# Reading a nanobody interface on DmsD, edit by edit

An arginine projected from one helix of this site, with a phenylalanine and a tyrosine from the starting nanobody (VHH) resting against it. It belonged to the target, the Tat proofreading chaperone DmsD from Desulfovibrio. All structures and binding effects here were computed rather than measured, so they may be mistaken.

Target sequence: MEQEKLTQYVVALQFCSRIFQNSPDEDLLRGVIGGGLLQGFGAWACFRPSELAEKLWNGVLDPKGHAAALAAAYPAEAAQDSCRALYLDLHMDHLALFSGPQPAAAPWESVWREKDRLLFGRRTQEVRDCYREWGLAAERDGHEPEDHLGLELAFILFLVQNMGGAVASSQGQSPKAALAAFMDGHILAWAGDCLKKTSECASTVFCREMSALCCLLLGNVRALVQE

Starting nanobody: QVQLVESGGALVQPGGSLRLSCAASGFTIIFDTMRWYRQAPGKEREWVAGISDSGRSTSYEDSVKGRFTISRDDARNTVYLQMNSLKPEDTAVYYCAAIPYLVVPRSGEFPYWGQGTQVTVSS

Structure prediction before any mutation:
């Protein structure tokens, strides 16, 4: 795969991992919007049409349409001044979607896959064990369970970044094999439903369109390791 | 693929100045806290300076405060360490690191170390 296209996957995973764990602050928004990042997504290989993504989403995904809506709502000129109003809108949307006692789109695998729908279930432990096989842990200062969408995306990012190297897990597994196994066994089993719910419940164009683009990203990342 | 490449290290006299650069490729630094570390012969690698993803928050190890300045240029995907009033105890190999926001190595080692750049301050 071309290095430029791989970098698009990496940056998209960085962005999705960051934004789904915490709403962007004003400075991040200014950098992302003012730097034209959102305007580029429509041309990125990692957001191209994906049959797998549509299966996960249980619906139609229009990459160019989603990217265009995002770019139109957040033109680079919006970052010339303060991003305060935008930050407040995204912060409130993020809270309603992902936080509190009844998040609209709970961002944890165990909530979607366990019968009791509680945090820290068996899936949380399995995900933690996957990270440990690669010498990884959730950031020390974070309080999120290991099966949080943002953390599972960060683990996928780690594996994608190391696909071209000689690294292996403590069990001798290659990054490509681990990526396929982790995606099939964990993130692909629940994230499509979570992202679809996010899109349905979002109050901002940002969260609505990024959830759709993230689902496309998951489909395209999985396709990197089919062979 | 993912690389951090440090440069700018040199041999300098005490009181001199150097500017180190750390160029990133294969990812963008705009989502990461960036840090400089150094390792003197026979010692453990130690933290020197850090800069937040926004660039608004900087921090320094006590012995370099007032002498070193960390900065970032997100458009060039590069981090800098301006080192002034250099002392013999600043002699070390200097490394930069990108701190992933969410998932970190358990061992405290970063997967994205470069070869480093040697700074030598003659006594």
């Amino acid at each position: 795969m071309e290095q430029e296209k791989l970098t698009q996957y990496v940056v998209a995973l960085q962005f999705c991992s960051r934004i789904f764990q915490n709403s962007p602050d004003e400075d991040l928004l200014r950098g992302v919007i003012g730097g034209g990042l959102l305007q580029g997504f429509g041309a990125w290989a990692c957001f191209r049409p994906s049959e797998l993504a549509e299966k996960l989403w249980n619906g139609v995904l229009d990459p160019k349409g989603h990217a265009a809506a995002l770019a139109a709502a957040y033109p680079a000129e919006a970052a010339q001044d303060s991003c305060r109003a935008l930050y407040l809108d995204l912060h409130m949307d993020h809270l309603a979607l992902f936080s509190g006692p009844q998040p609209a789109a709970a961002p944890w695998e165990s909530v979607w896959r366990e019968k009791d729908r509680l945090l820290f279930g068996r899936r949380t432990q399995e995900v933690r064990d996957c990270y440990r096989e690669w010498g990884l842990a959730a950031e020390r200062d974070g309080h999120e369970p290991e099966d949080h969408l943002g953390l599972e995306l960060a683990f996928i990012l780690f594996l994608v970044q190391n696909m071209g190297g000689a690294v292996a897990s403590s069990q001798g597994q290659s990054p490509k094999a681990a990526l396929a196994a982790f995606m099939d066994g964990h993130i692909l089993a629940w994230a499509g439903d979570c992202l679809k719910k996010t899109s349905e419940c979002a109050s901002t164009v940002f969260c609505r369109e990024m959830s759709a683009l993230c689902c496309l990203l998951l489909g395209n990342v999985r396709a990197l390791v089919q062979e | 693929q993912v690389q951090l490449v440090e440069s700018g290290g040199a041999l300098v006299q005490p009181g001199g100045s150097l500017r180190l650069s750390c160029a990133a490729s294969g990812f963008t630094i705009i989502f990461d806290t960036m840090r400089w570390y150094r390792q003197a012969p026979g010692k453990e690698r130690e933290w020197v300076a850090g800069i937040s993803d926004s660039g608004r928050s900087t921090s320094y190890e006590d012995s370099v405060k007032g002498r070193f300045t960390i900065s970032r240029d997100d458009a060039r995907n590069t981090v800098y360490l301006q080192m002034n009033s250099l002392k013999p105890e600043d002699t070390a190999v200097y490394y930069c690191a990108a701190i992933p926001y969410l998932v970190v190595p358990r061992s405290g080692e970063f997967p994205y170390w470069g070869q480093g750049t040697q700074v030598t301050v003659s006594s």

Numbering runs sequentially along each chain, without an antibody scheme. Each round began from the best design so far, called the reference.

## CDR2 and the helical face

Round 1 changed D to W at position 53, which sharply lowered predicted affinity relative to the starting reference. Binder D53, in CDR2, had only grazed target R18, the arginine above. The variant could not be placed reliably, so its contacts are unknown. A bulky ring may not have fitted, or the negative charge near the arginine may have mattered. D53 stayed.

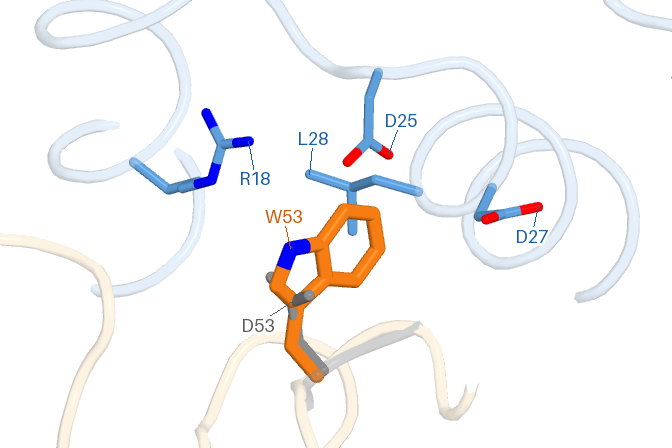
D to W at position 53, laid onto the earlier pose, with the old side chain gray, the new one orange and target R18, D25, D27 and L28 blue. Dashes in these pictures mark polar contacts in a single prediction; the text follows the consensus of the predictions, so the two can differ.

## CDR3 along the target strand

Introduced in round 2, P to I at position 105 was a predicted improvement for binding. The CDR3 proline had made only glancing contact with target G135 and L136. Isoleucine lay against both and A137, and formed a backbone hydrogen bond with G135. Unlike proline, it has an amide hydrogen to donate, which may have helped beside a strand. Binder L102 lost its backbone bond to target E139, and binder V103 traded target L136 and A154 for E139. This variant became the reference.

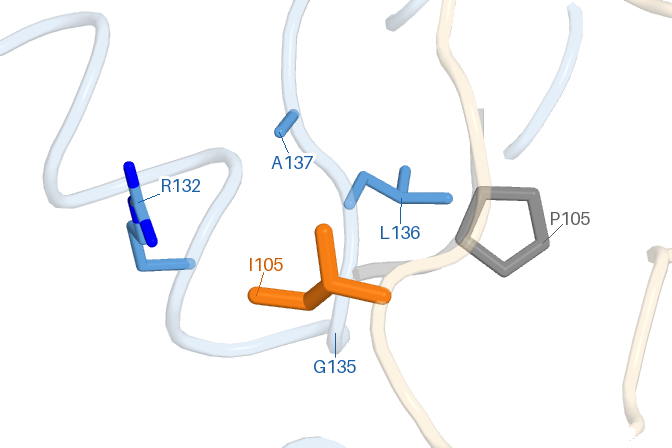
P to I at position 105, with the old binder laid onto the new pose, beside target G135, L136 and A137.

## CDR1 and the middle of CDR3

Round 3 tested T to S at position 28, and the computed verdict was a gain. Both versions of this CDR1 residue touched target V11 and made a backbone hydrogen bond to Q14, so the local contacts did not explain the benefit of removing a methyl group. Elsewhere, binder I30 reached target V32, while binder Y112 stopped leaning on target Q161. S28 was carried forward.

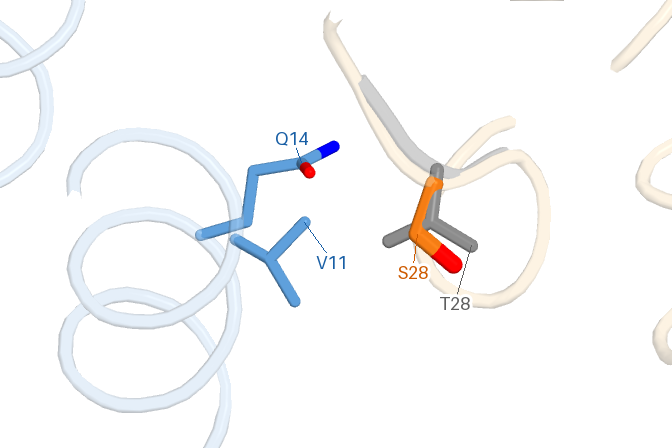
T to S at position 28, with target V11 and Q14.

Round 4 combined T to K at position 33 with L to G at position 102, and modelled engagement of the target intensified greatly. In CDR1, threonine had lacked a steady partner, whereas lysine formed a salt bridge with target E139. In CDR3, glycine gave up leucine's contacts with target S17 and A154 but bonded backbone to backbone with that same E139.

The pose also shifted. Binder Q1, V2 and D32 picked up target Q3, V10 and Q14 respectively, while binder S28 and I30 lost some packing. Holding a glutamate by both its charge and its backbone plausibly helped, but this round could not divide the credit. Both edits entered the reference.

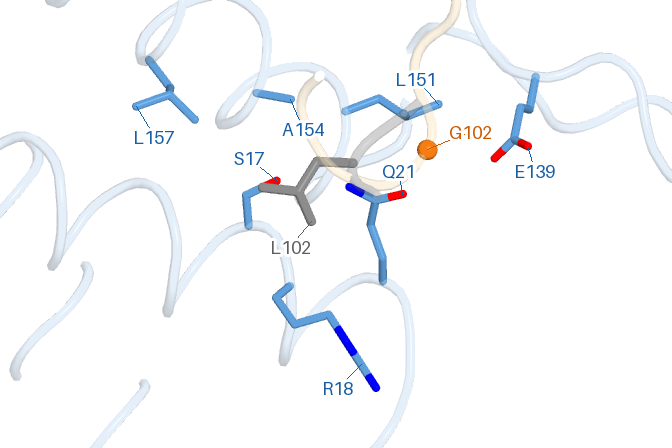
L to G at position 102, among target S17, Q21, E139 and A154.

Under round 5's edit, G to A at position 102, predicted binding was worse. The backbone bond to target E139 survived, but binder F27 and D32 lost target Q14, among other rearrangements. Even a methyl group may have disturbed the loop's seating, since glycine allows backbone angles that other residues resist. G102 remained.

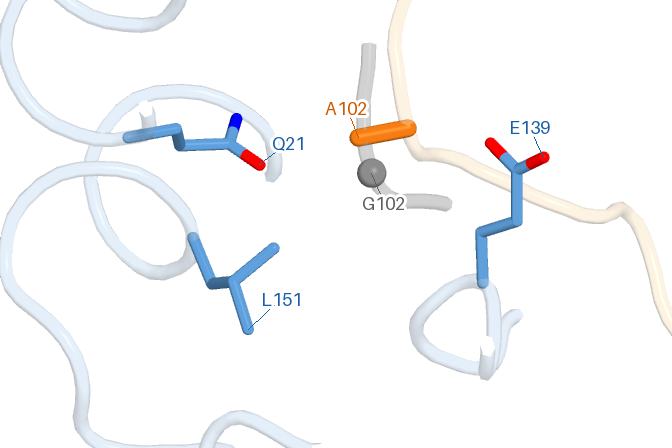
G to A at position 102, near target Q21, E139 and L151.

With D to P at position 32 in round 6, the binder's grip was expected to hold about steady. The CDR1 aspartate had hydrogen-bonded to target Q14, which proline merely brushed. That bond therefore seemed dispensable, and the reference was unchanged.

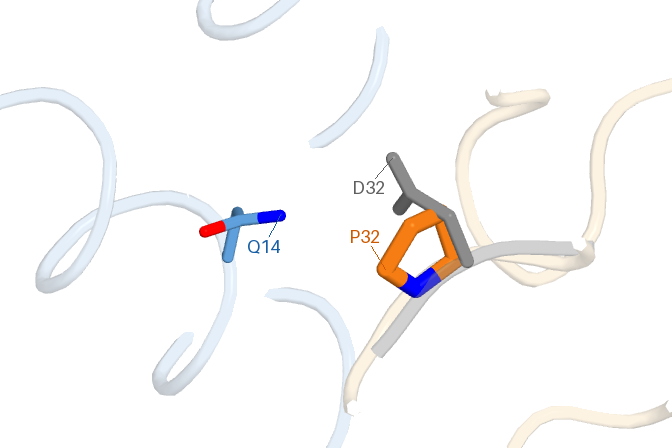
D to P at position 32, beside target Q14.

Against the same reference, D to N at position 32 lowered predicted affinity in round 7. Asparagine kept the hydrogen bond to target Q14, although binder P111 lost contact with target F158. Loss of charge alone was a poor explanation, because uncharged proline had been tolerated. The cause remained unclear, and D32 stayed.

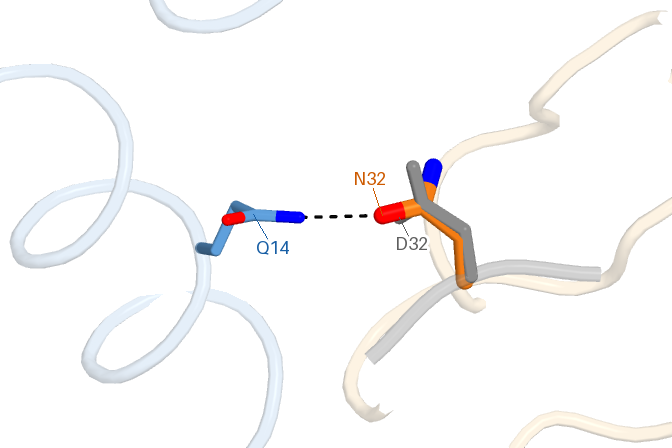
D to N at position 32, beside target Q14.

## The target loop leading into the strand

In round 8, R to Y at position 106 was a neutral change for modelled binding. The CDR3 arginine had lain against target R132 despite their like charges. Tyrosine removed that pairing while preserving the backbone bond to target G135 and the packing along G135, L136 and A137. Those shared contacts probably mattered more than the charge. R106 was retained.

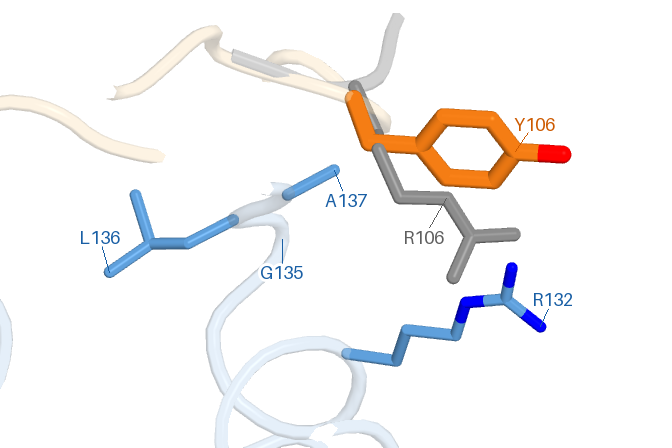
R to Y at position 106, with target R132, G135, L136 and A137.

Round 9 tried I to P at position 105, and the predicted verdict was a gain. By now isoleucine only skimmed target G135, without its earlier hydrogen bond. Proline settled against target L136, and binder V103 gained target Y131 and L151, although some contacts with target V10 and Q14 went.

This reversed round 2, but in a binder with a different sequence and pose. With the amide hydrogen no longer bonding to the target, proline's rigidity may have helped organize a loop that now contained glycine. P105 joined the reference.

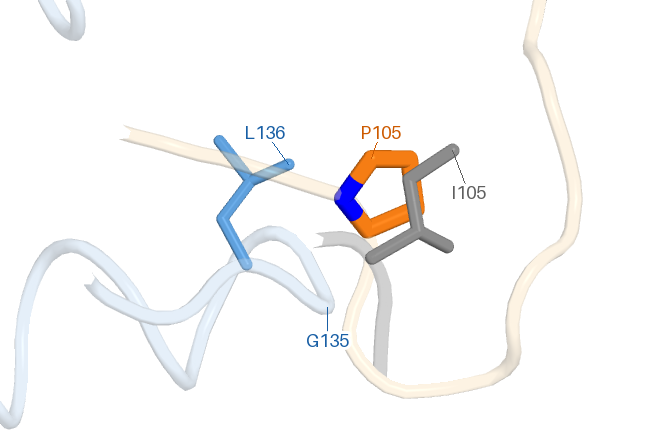
I to P at position 105, next to target G135 and L136.

## CDR3 and CDR2 across the helices and strand

With G to L at position 102 in round 10, computed engagement waned. Leucine kept the backbone bond to target E139 and added contacts with S17, Q21 and A154. However, binder Y101 lost its packing and backbone bond to target Q21, and binder F31 lost target V32. Filling space here apparently came at other residues' expense. Glycine stayed, now with evidence that it beat leucine on its own in this background.

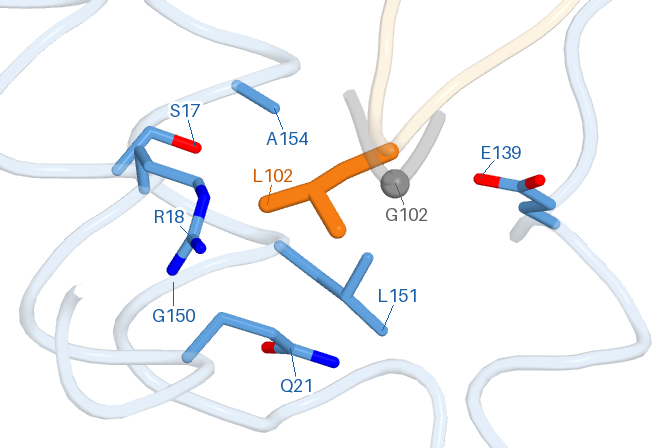
G to L at position 102, among target S17, Q21, E139 and A154.

Under R to G at position 56, in round 11, predicted binding was essentially unaffected. The CDR2 salt bridge with target D27 dwindled to a faint touch, while binder Y112 gained a hydrogen bond to target Q161. Salt bridges can contribute little when water solvates the separated charges well, which may have applied here. The reference kept R56.

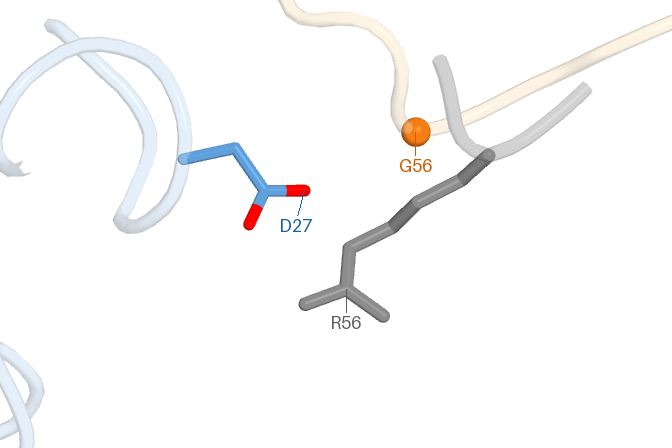
R to G at position 56, beside target D27.

With V to I at position 103 in round 12, the modelled hold on the target stayed much the same. This CDR3 valine already occupied a hydrophobic patch formed by target Y131, L136, L151 and A154. Isoleucine reached F155 as well, but binder P105 lost target L136. The patch seemed to accept an extra carbon without rewarding it, and V103 remained.

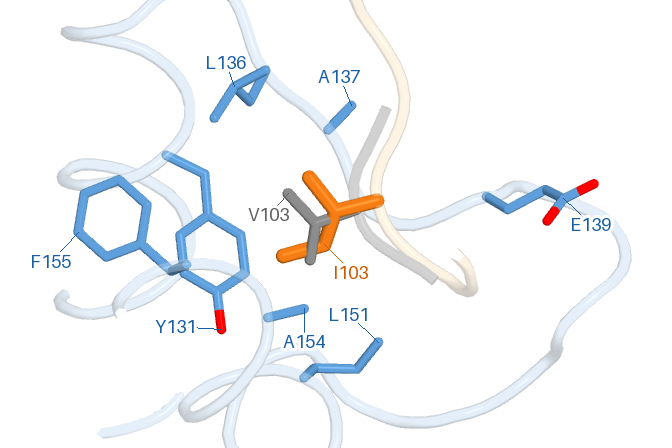
V to I at position 103, with target Y131, L136, L151, A154 and F155.

Relative to the reference, round 13's G to E at position 102 lowered predicted affinity severely. Glutamate retained the backbone bond to target E139 and touched Q21, but binder Y101 lost its bond to that glutamine and binder V103 lost target Y131. Beyond adding bulk, placing an acid near E139 and a hydrophobic patch probably carried an electrostatic cost. The edit was dropped.

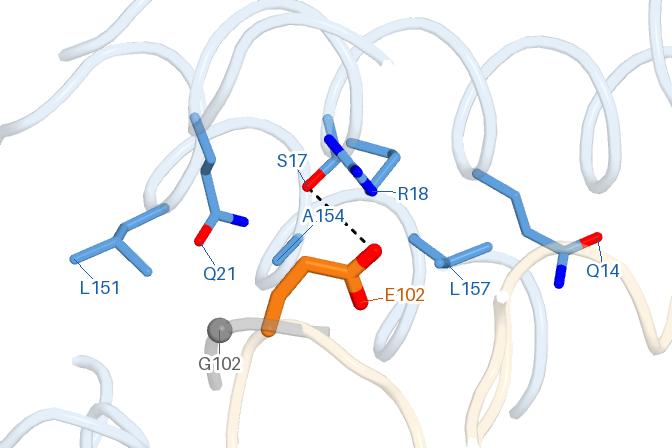
G to E at position 102, among target S17, R18, Q21 and L151.

Introduced in round 14, G to Y at position 102 was a setback for computed binding. The ring met target Q21, A154 and L157, but the backbone bond to E139 disappeared, as did the bond from binder Y101 to target Q21. The other replacements had kept the E139 bond and still fared worse, so limited room or backbone geometry was the likelier common cause. G102 stayed.

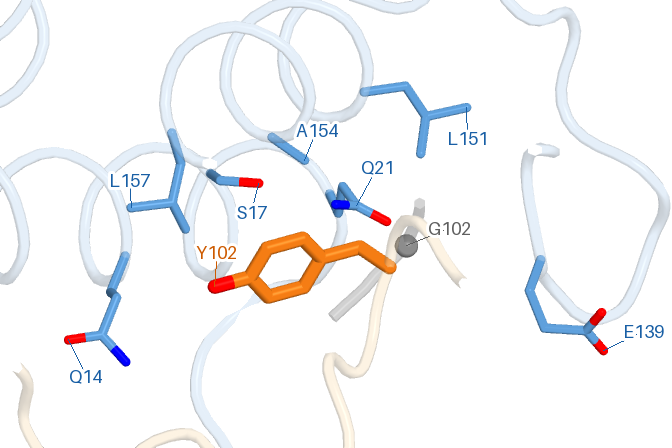
G to Y at position 102, near target Q21, E139, A154 and L157.

Round 15 tested Y to I at position 101, and the predicted verdict was neutral. Isoleucine still rested on target R18 but gave up tyrosine's contacts with Q21 and its hydrogen bond to N22. Nonpolar cover for the arginine may have been enough, which also cautioned against blaming the position 102 results on the lost Q21 bond alone. Y101 was kept.

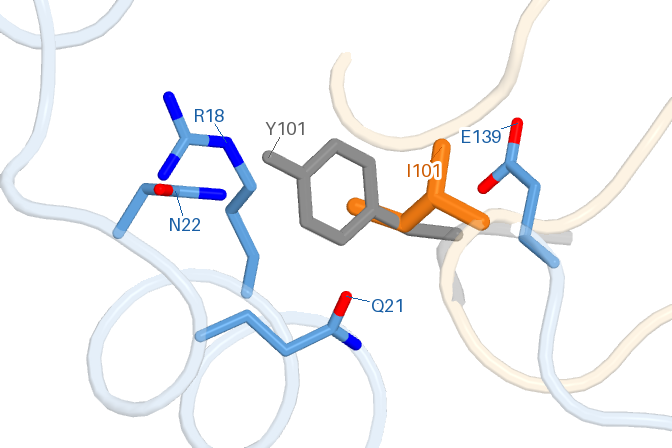
Y to I at position 101, with target R18, Q21 and N22.

With V to I at position 104 in round 16, modelled engagement weakened. Isoleucine preserved the backbone bond to target A137 and added packing against A137 and E139. Meanwhile, binder V103 lost target Y131 and L151, suggesting that the larger side chain drew its neighbour partly off the hydrophobic patch. V104 remained.

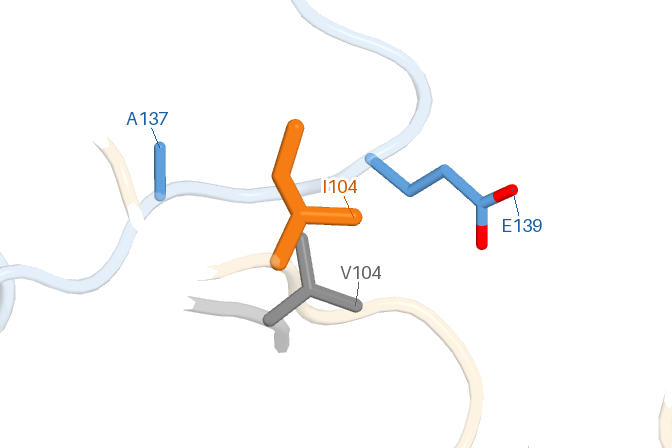
V to I at position 104, beside target A137 and E139.

## The whole interface

The best design was the reference from round 9, predicted to bind far better than the start. Its net edits were T to S at position 28, T to K at position 33 and L to G at position 102.

Final nanobody: QVQLVESGGALVQPGGSLRLSCAASGFSIIFDKMRWYRQAPGKEREWVAGISDSGRSTSYEDSVKGRFTISRDDARNTVYLQMNSLKPEDTAVYYCAAIPYGVVPRSGEFPYWGQGTQVTVSS

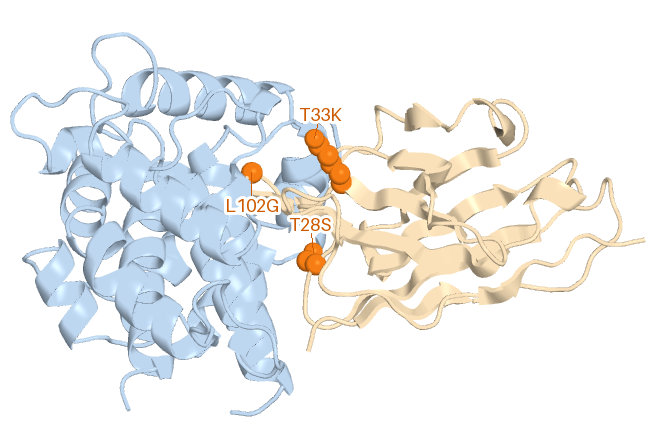
The final complex, with the target pale blue, the binder pale orange and side chains that differ from the start as orange spheres.

The predictions favored a CDR3 that used its backbone, pairing binder positions 102, 104 and 106 with target E139, A137 and G135. Within that binder loop, they preferred glycine at 102, valine or isoleucine at 103 for the hydrophobic patch, valine at 104 and, in the final pose, proline at 105. In CDR1, they favored serine at 28 and a design with lysine at 33 facing target E139, though that lysine was never tested alone. Binder F31 covered the helical face around target R18 but was never varied.

Binder positions 56, 101 and 106 each tolerated the one replacement tried. The predictions argued against tryptophan in place of the aspartate at 53, which ended in a salt bridge with target R18. They also disfavored asparagine at 32, isoleucine at 104 and every side chain tried at 102, glutamate above all.